A nanobody against the bacterial bifunctional protein PyrR

Target, PyrR (possibly a single domain of it): MNDPLDASALLDQLTTGLTHWLTESHRPDPLMVGIHTGGAWVAEQLHTRLGFKEPLGRLDIAFYRDDFTRIGMHPLVRPSQLPFEIEGRHLVLVDDVLHTGRTIRAALNELFDYGRPASVALAVLIDRGGRELPIVADVIGTMLELPPEQHIKLSGPEPLALAYVKRGTGRENEH

Starting nanobody, numbered sequentially along its chain: QVQLQESGGGLVQAGGSLRLSCAASGNDDSSYLRGWYRQAPGKEREFVAAINKKGYTFYADSVKGRFTISRDNAKNTVYLQMNSLKPEDTAVYYCASGFFSYWGQGTQVTVSS

The two are predicted to dock like this:
């Protein structure tokens, strides 16, 4: 039986870890950007807890997803909501679960369309392994080693809850 | 800019308690997040606890359930109540403001066995 997942405890760990990381890396006044949808929910919690000065930014990465070309279309994707200029700024990019790295690659592509940040750090609630790209998180809530047939789903926005789910036919397309 | 003054350190027996205070003077929006770090001899400094302006708190795992951070906004002072102290808690405790912009001079806490 899998260990229970406590989203509140993992958020606490991520909050503490991010505070320490920002201290040691000397990145004052950072901006925060959450990846829709679960990443934005996690980011809202972190943003409130840490008391960031700027409003939270949010990314919708539909245009840059790997499976975009599978449907043979060029979607009309509106820009994400970034209520600040990112040029020369230090960003904290937030997602809920880091798996293959493909979501993070898409988010980075979109961010750099808006400008050239001085840095982008990655914080995730869970690193479940299974990387297909050379992507690493700078701060994690926890690391879990899951078999390929298992995934983790975050529900929310309030309360945030984590559950193990089995990968079923048609639930996730992975190539 | 902000100046930070710690007080309340000292020698205490294991199982005992101490309360640290950190008074801030000056104006700085970066003081929105206040916290405590500690450094034992020969070790890297480590995060202990933090509190934001609205009263949200978070702690390092090593001190959860034993330490409590609190804030008196009228006095611009942050407190660290340290209970059930262990020899491993022996360190210089530093008050910090913002995300690393301002630090106090530190106060020694020594926990004897």
């Amino acid at each position: 039986m899998n260990d229970p997942l406590d989203a509140s405890a993992l958020l606490d760990q991520l909050t503490t870890g991010l505070t320490h990381w920002l201290t040691e890396s000397h990145r004052p006044d950072p901006l925060m950007v959450g990846i829709h949808t679960g990443g934005a929910w996690v980011a809202e919690q972190l943003h409130t807890r840490l008391g960031f000065k700027e409003p939270l930014g949010r990314l919708d990465i539909a245009f840059y997803r790997d499976d975009f070309t599978r449907i043979g279309m060029h979607p009309l994707v509106r820009p994400s909501q970034l209520p600040f200029e990112i040029e020369g700024r230090h960003l904290v990019l937030v997602d809920d679960v880091l798996h293959t790295g493909r979501t993070i690659r898409a988010a980075l592509n979109e961010l750099f369309d808006y400008g050239r940040p001085a840095s982008v750090a990655l914080a995730v609630l869970i690193d479940r392994g299974g990387r297909e790209l050379p992507i690493v998180a700078d701060v994690i809530g926890t690391m879990l080693e899951l078999p390929p047939e298992q995934h983790i789903k975050l529900s929310g926005p309030e309360p945030l809850a984590l559950a193990y789910v089995k990968r079923g036919t048609g639930r996730e397309n992975e190539h | 800019q902000v100046q930070l003054q710690e007080s309340g350190g000292g020698l205490v027996q294991a199982g005992g308690s101490l309360r640290l205070s950190c008074a801030a003077s000056g104006n700085d929006d970066s003081s929105y997040l206040r916290g405590w770090y500690r450094q034992a001899p020969g070790k890297e400094r480590e995060f202990v606890a933090a509190i934001n302006k609205k009263g949200y708190t978070f702690y390092a795992d090593s001190v959860k359930g034993r330490f409590t951070i609190s804030r008196d906004n009228a006095k611009n002072t942050v407190y660290l109540q340290m209970n059930s102290l262990k020899p491993e808690d022996t360190a210089v405790y530093y008050c910090a403001s913002g995300f690393f912009s301002y630090w106090g001079q530190g106060t020694q806490v020594t926990v004897s066995s």

All structures and effects on binding described here come from a prediction model, not from laboratory tests.

1. The first trial gives the binder methionine in place of Arg34 in CDR1 and tryptophan in place of Phe58 in CDR2. Predicted binding is stronger, and this design becomes the current lead. Position 34 has no stable contact with the target in either form. Phe58 lies against the target's helical residues Thr15, Thr16, Thr19 and Leu50, and the larger tryptophan ring trades Thr19 for Arg49. The binder's Tyr32 also gains a hydrogen bond to the backbone of target Thr48 and packs against Leu50. Better seating of CDR1 may explain the gain, but neither mutation can be credited alone.

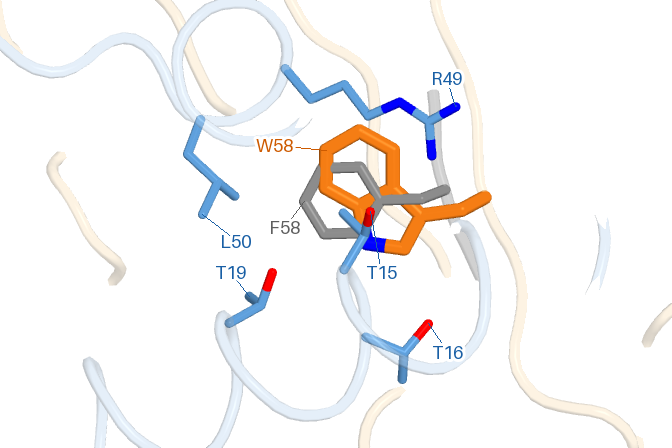
Tryptophan in place of Phe58, with the old side chain in gray, the new one in orange, and target Thr15, Thr16, Thr19, Arg49 and Leu50 in blue. These views use one predicted model apiece and draw its polar contacts as dashes; the text goes by what most predictions agree on, which may be fewer bonds.

2. Next come isoleucine in place of Asp28 in CDR1 and phenylalanine in place of Trp58. Computed binding goes down, so the lead is unchanged. Neither residue at 28 makes a lasting contact, while Phe58 returns to target Thr19 and leaves Arg49. The binder's Tyr32 loses its hydrogen bond to the Thr48 backbone and its packing on target Leu50 and Gly51. That loss is a plausible cause, though it could stem from either mutation.

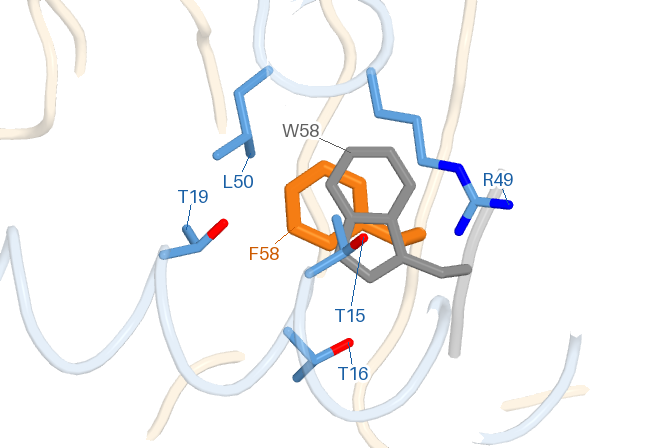
Phenylalanine in place of Trp58, beside target Thr15, Thr16, Thr19, Arg49 and Leu50.

3. This trial pairs glutamine in place of Asn52 in CDR2 with arginine in place of Phe99 in CDR3. The calculation strongly disfavors the pair and cannot place the binder reliably, so only the old contacts can guide us. In the lead, Asn52 hydrogen-bonds to the backbone of target Thr48 and Arg49, and glutamine's extra carbon may spoil that geometry. Phe99 rests on target Leu22, Pro30, Leu50 and Phe52, a nonpolar patch likely to be a poor home for a charge.

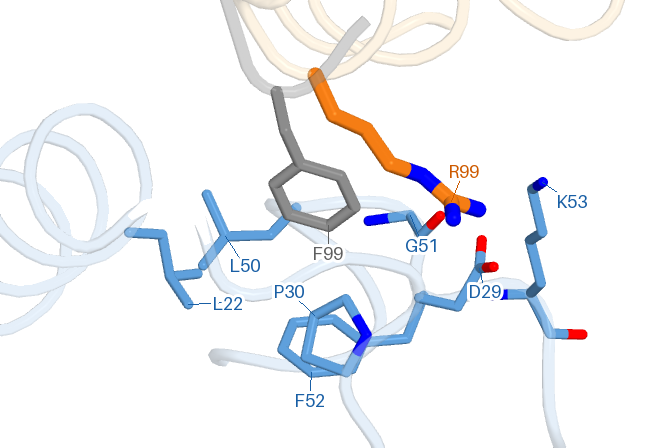
Arginine in place of Phe99, overlaid on the lead's pose near target Leu22, Pro30, Leu50 and Phe52.

4. Both mutations now fall in CDR2: leucine in place of Asn52 and leucine in place of Tyr56. Predicted binding is much weaker, with no dependable arrangement of the two proteins. The lead's Tyr56 hydrogen-bonds to target Asp12 and Arg49 and also lies against Arg49. A leucine side chain can neither donate nor accept a hydrogen bond, so it probably cannot stand in for this tyrosine, or for Asn52 at the target's backbone.

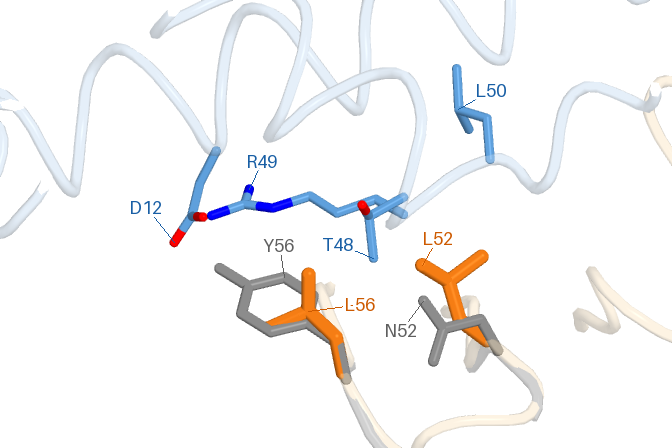
Leucine in place of both Asn52 and Tyr56, overlaid on the lead's pose near target Asp12, Thr48, Arg49 and Leu50.

5. With arginine in place of Tyr32 and lysine in place of Asn52, computed binding drops sharply and the binder's position becomes uncertain. Both original residues hydrogen-bond to the target's backbone around Thr48, and Tyr32 also covers Leu50 and Gly51. The replacements can donate hydrogen bonds, but they are long and flexible, and they bring positive charge close to target Arg49. Either feature could count against them.

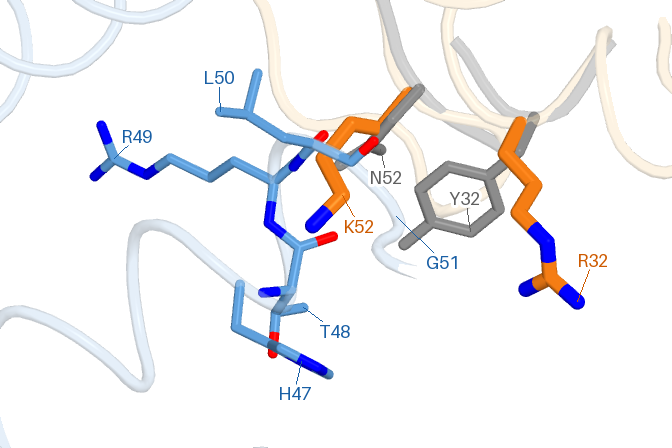
Arginine in place of Tyr32 and lysine in place of Asn52, overlaid on the lead's pose near target Thr48, Arg49, Leu50 and Gly51.

6. The binder receives phenylalanine in place of Leu33 in CDR1 and tyrosine in place of Phe100 in CDR3. This design is heavily disfavored by the calculation, which finds no convincing complex. In the lead, Leu33 touches target Leu50, and Phe100 lies on Thr19 and Thr23. Both mutations look mild, but one adds a ring and the other a hydroxyl. The old contacts do not settle the cause, although a lack of spare room is a reasonable guess.

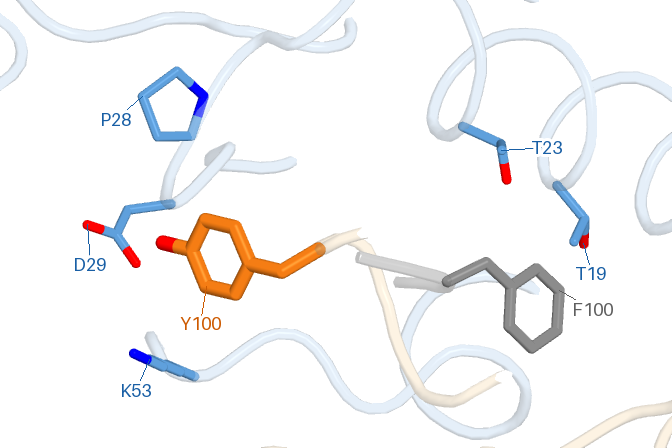
Tyrosine in place of Phe100, overlaid on the lead's pose near target Thr19, Thr23, Pro28 and Asp29.

7. Here the mutations are asparagine in place of Tyr32 and asparagine in place of Phe99. Predicted binding is far weaker, and the model does not settle on a trustworthy pose. The lead's two rings both meet target Leu50, with Tyr32 extending to Gly51 and Phe99 to Pro30 and its nonpolar neighbors. Small polar amides would be expected to leave much of that surface uncovered.

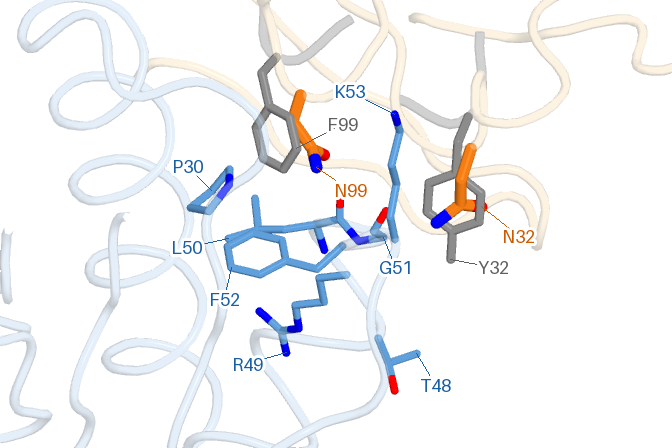
Asparagine in place of both Phe99 and Tyr32, with target Pro30, Thr48, Leu50, Gly51 and Phe52.

8. Tyrosine in place of Trp58 is combined with threonine in place of Phe100. Computed binding falls steeply, and no reliable docking emerges. Trp58 covers target Thr15, Thr16, Arg49 and Leu50, while Phe100 covers Thr19 and Thr23. Threonine's methyl group lets a row of target threonines offer useful packing to a ring. A short side chain at binder position 100 would probably forfeit that packing, though the tyrosine at 58 may also contribute.

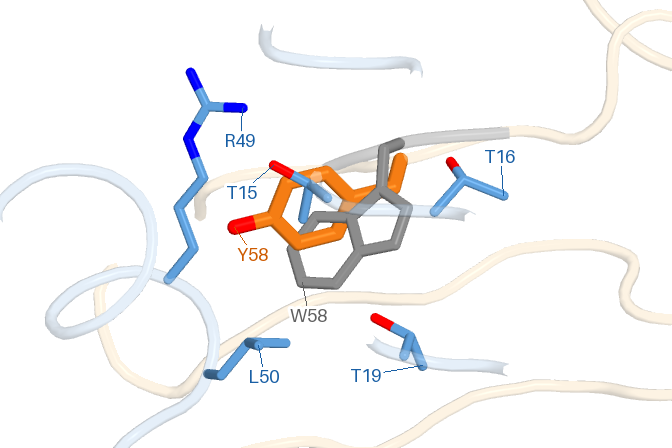
Tyrosine in place of Trp58, overlaid on the lead's pose near target Thr15, Thr16, Thr19, Arg49 and Leu50.

9. This trial alters CDR3, with leucine in place of Phe99 and glutamate in place of Ser101. The calculation favors it, and it becomes the current lead. Leu99 keeps contact with target Pro30 and Leu50 but no longer reaches Leu22 or Phe52. Position 101 has no persistent contact before or after, and the binder's Tyr56 loses its hydrogen bond to target Arg49. These contacts do not explain the gain. They do suggest that position 99 can do without a ring, at least when it stays nonpolar.

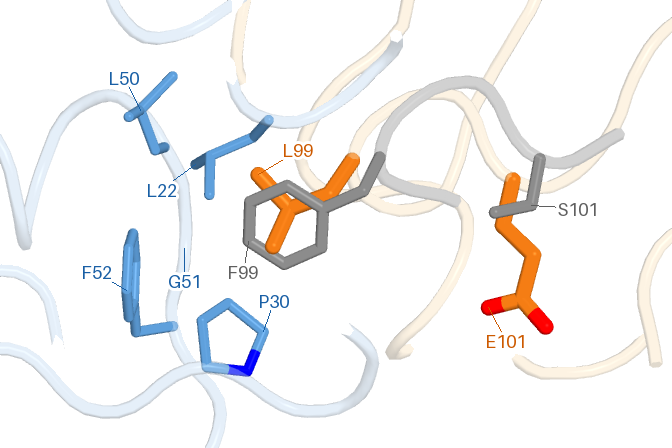
Leucine in place of Phe99 and glutamate in place of Ser101, with target Leu22, Pro30, Leu50, Gly51 and Phe52.

10. The new lead is given phenylalanine in place of Trp58 and arginine in place of Glu101. Predicted binding is much weaker, and the binder cannot be positioned with confidence. In this lead Trp58 adds a hydrogen bond to target Thr19 to its packing, which phenylalanine cannot supply. Yet earlier designs dock with Phe58, so the charge reversal at 101 is also a suspect, even though Glu101 has no regular partner on the target.

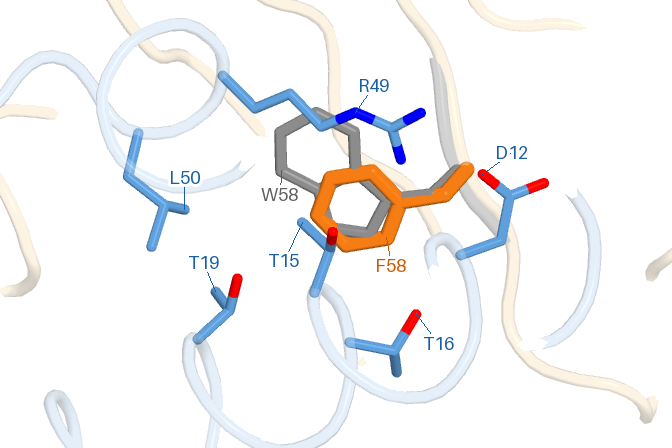
Phenylalanine in place of Trp58, overlaid on the lead's pose near target Thr15, Thr16, Thr19, Arg49 and Leu50.

11. Aspartate in place of Leu33 comes with alanine in place of Tyr56. Computed binding goes down by a wide margin, leaving no credible pose. Leu33 makes a nonpolar contact with target Leu50, where a carboxylate would be costly to bury. Alanine is probably too short to reproduce the packing of Tyr56 against target Arg49.

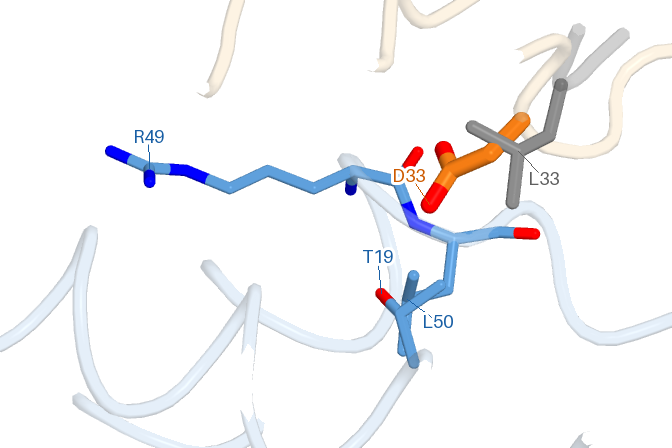
Aspartate in place of Leu33, overlaid on the lead's pose near target Thr19, Arg49 and Leu50.

12. The next design carries serine in place of Tyr32 and asparagine in place of Tyr56. It is strongly disfavored by the calculation, and its placement is unresolved. Both replacements can form hydrogen bonds, but neither has tyrosine's reach or flat face. The likely losses are the hold of Tyr32 on target Thr48, Leu50 and Gly51, and that of Tyr56 on Arg49.

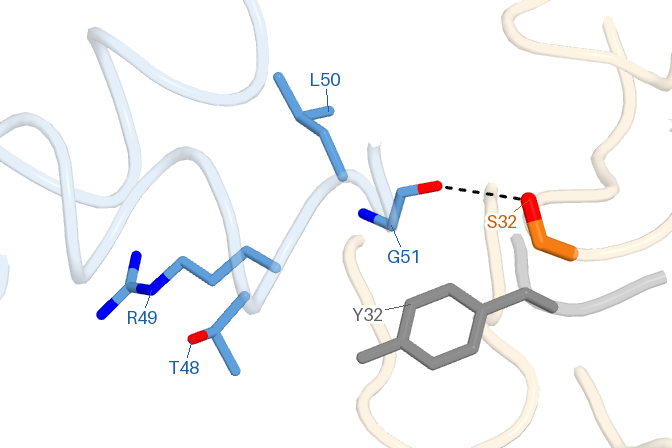
Serine in place of Tyr32, with target Thr48, Arg49, Leu50 and Gly51.

13. With tyrosine in place of Leu33 and methionine in place of Tyr59 in CDR2, predicted binding is far weaker and no well-defined complex results. Tyr59 only grazes target Thr16, whereas Leu33 sits against Leu50. As in trial 6, a ring at 33 may fit poorly where leucine fits well. Tyr59 could also help shape its own loop, so the blame remains shared.

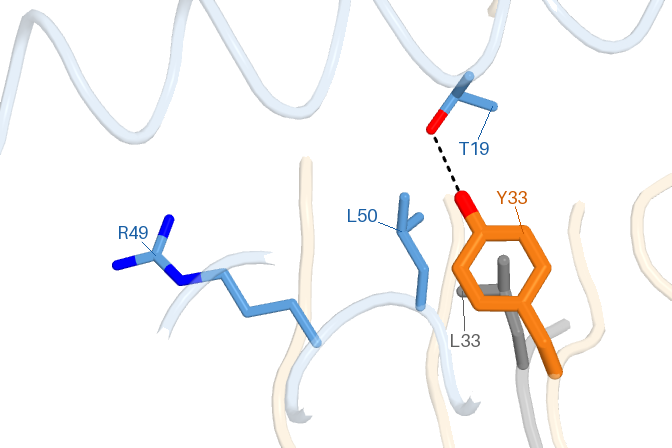
Tyrosine in place of Leu33, with target Thr19, Arg49 and Leu50.

14. This trial puts alanine in place of Thr57 and phenylalanine in place of Trp58, neighbors in CDR2. Computed binding goes up, making this the current lead. Position 57 has no consistent target contact in either form. Phe58 packs against target Thr15, Thr16, Thr19 and Leu50, giving up tryptophan's contact with Arg49 and its hydrogen bond to Thr19. Meanwhile the binder's Tyr56 gains hydrogen bonds to target Asp12 and Arg49, perhaps because the loop sits differently. The same mutation at 58 accompanies losses in trials 2 and 10, so its value seems to depend on the surrounding sequence.

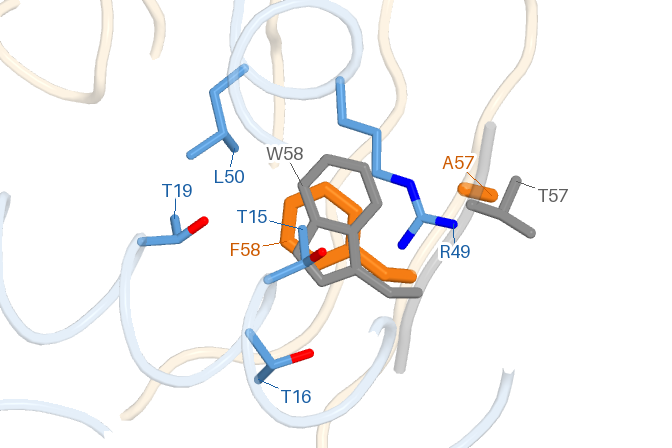
Phenylalanine in place of Trp58 and alanine in place of Thr57, with target Thr15, Thr16, Thr19, Arg49 and Leu50.

15. The binder takes histidine in place of Tyr56 and arginine in place of Phe58. Predicted binding weakens greatly, and the model offers no secure pose. Histidine is shorter than tyrosine and may be unable to link target Asp12 and Arg49. Arginine exchanges a ring suited to the target's threonines and Leu50 for a positive charge near Arg49.

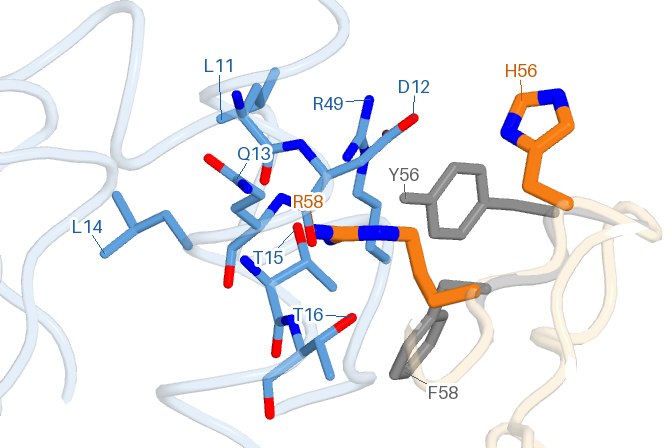
Arginine in place of Phe58 and histidine in place of Tyr56, overlaid on the lead's pose near target Asp12, Thr15, Thr16 and Arg49.

The best design overall is the lead from trial 14. It carries Met34, Ala57, Leu99 and Glu101, with position 58 back at its original phenylalanine. Its predicted binding is far stronger than that of the start, and its interface is modelled with confidence.

Final nanobody: QVQLQESGGGLVQAGGSLRLSCAASGNDDSSYLMGWYRQAPGKEREFVAAINKKGYAFYADSVKGRFTISRDNAKNTVYLQMNSLKPEDTAVYYCASGLFEYWGQGTQVTVSS

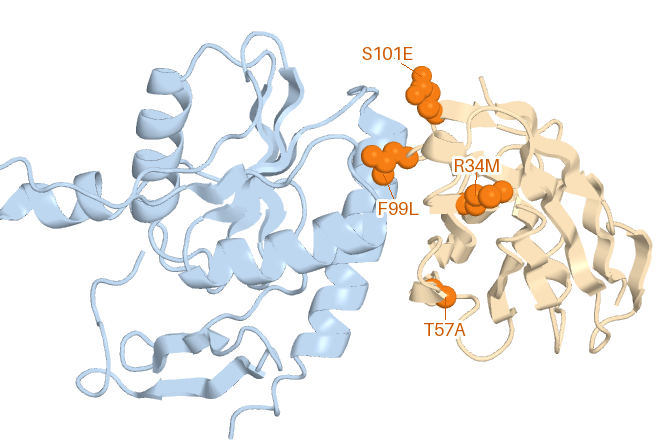
The final complex, with the target in pale blue, the binder in pale orange, and side chains that differ from the start as orange spheres.

The predictions favor a binder that surrounds target Leu50 with nonpolar surface, supplied here by Tyr32, Leu33, Phe58 and Leu99. Position 58 accommodates phenylalanine or tryptophan, depending on context, and position 99 accommodates leucine or phenylalanine against target Pro30. Aromatic side chains also cover the target's helical Thr15, Thr16, Thr19 and Thr23, using Phe58, Phe100 and the framework residues Tyr37, Phe47 and Trp103.

Polar contacts appear to need the right reach. The favored arrangement has binder Tyr32 hydrogen-bonded to the backbone of target Thr48, Asn52 to the backbone of Arg49, Tyr56 to Asp12 and Arg49, and Tyr37 to His20, with the binder's Lys54 resting against Thr48.

The calculations argue against charges at binder positions 32, 33, 58 and 99, small polar residues at 32 and 99, rings at 33, and replacing Asn52, Tyr56 or Phe100. Since the mutations come in pairs, each of these warnings is an inference. Every predicted gain also includes a mutation outside the stable contacts, at 34, 57 or 101, so the predictions favor holding the core chemistry steady while varying its neighbors.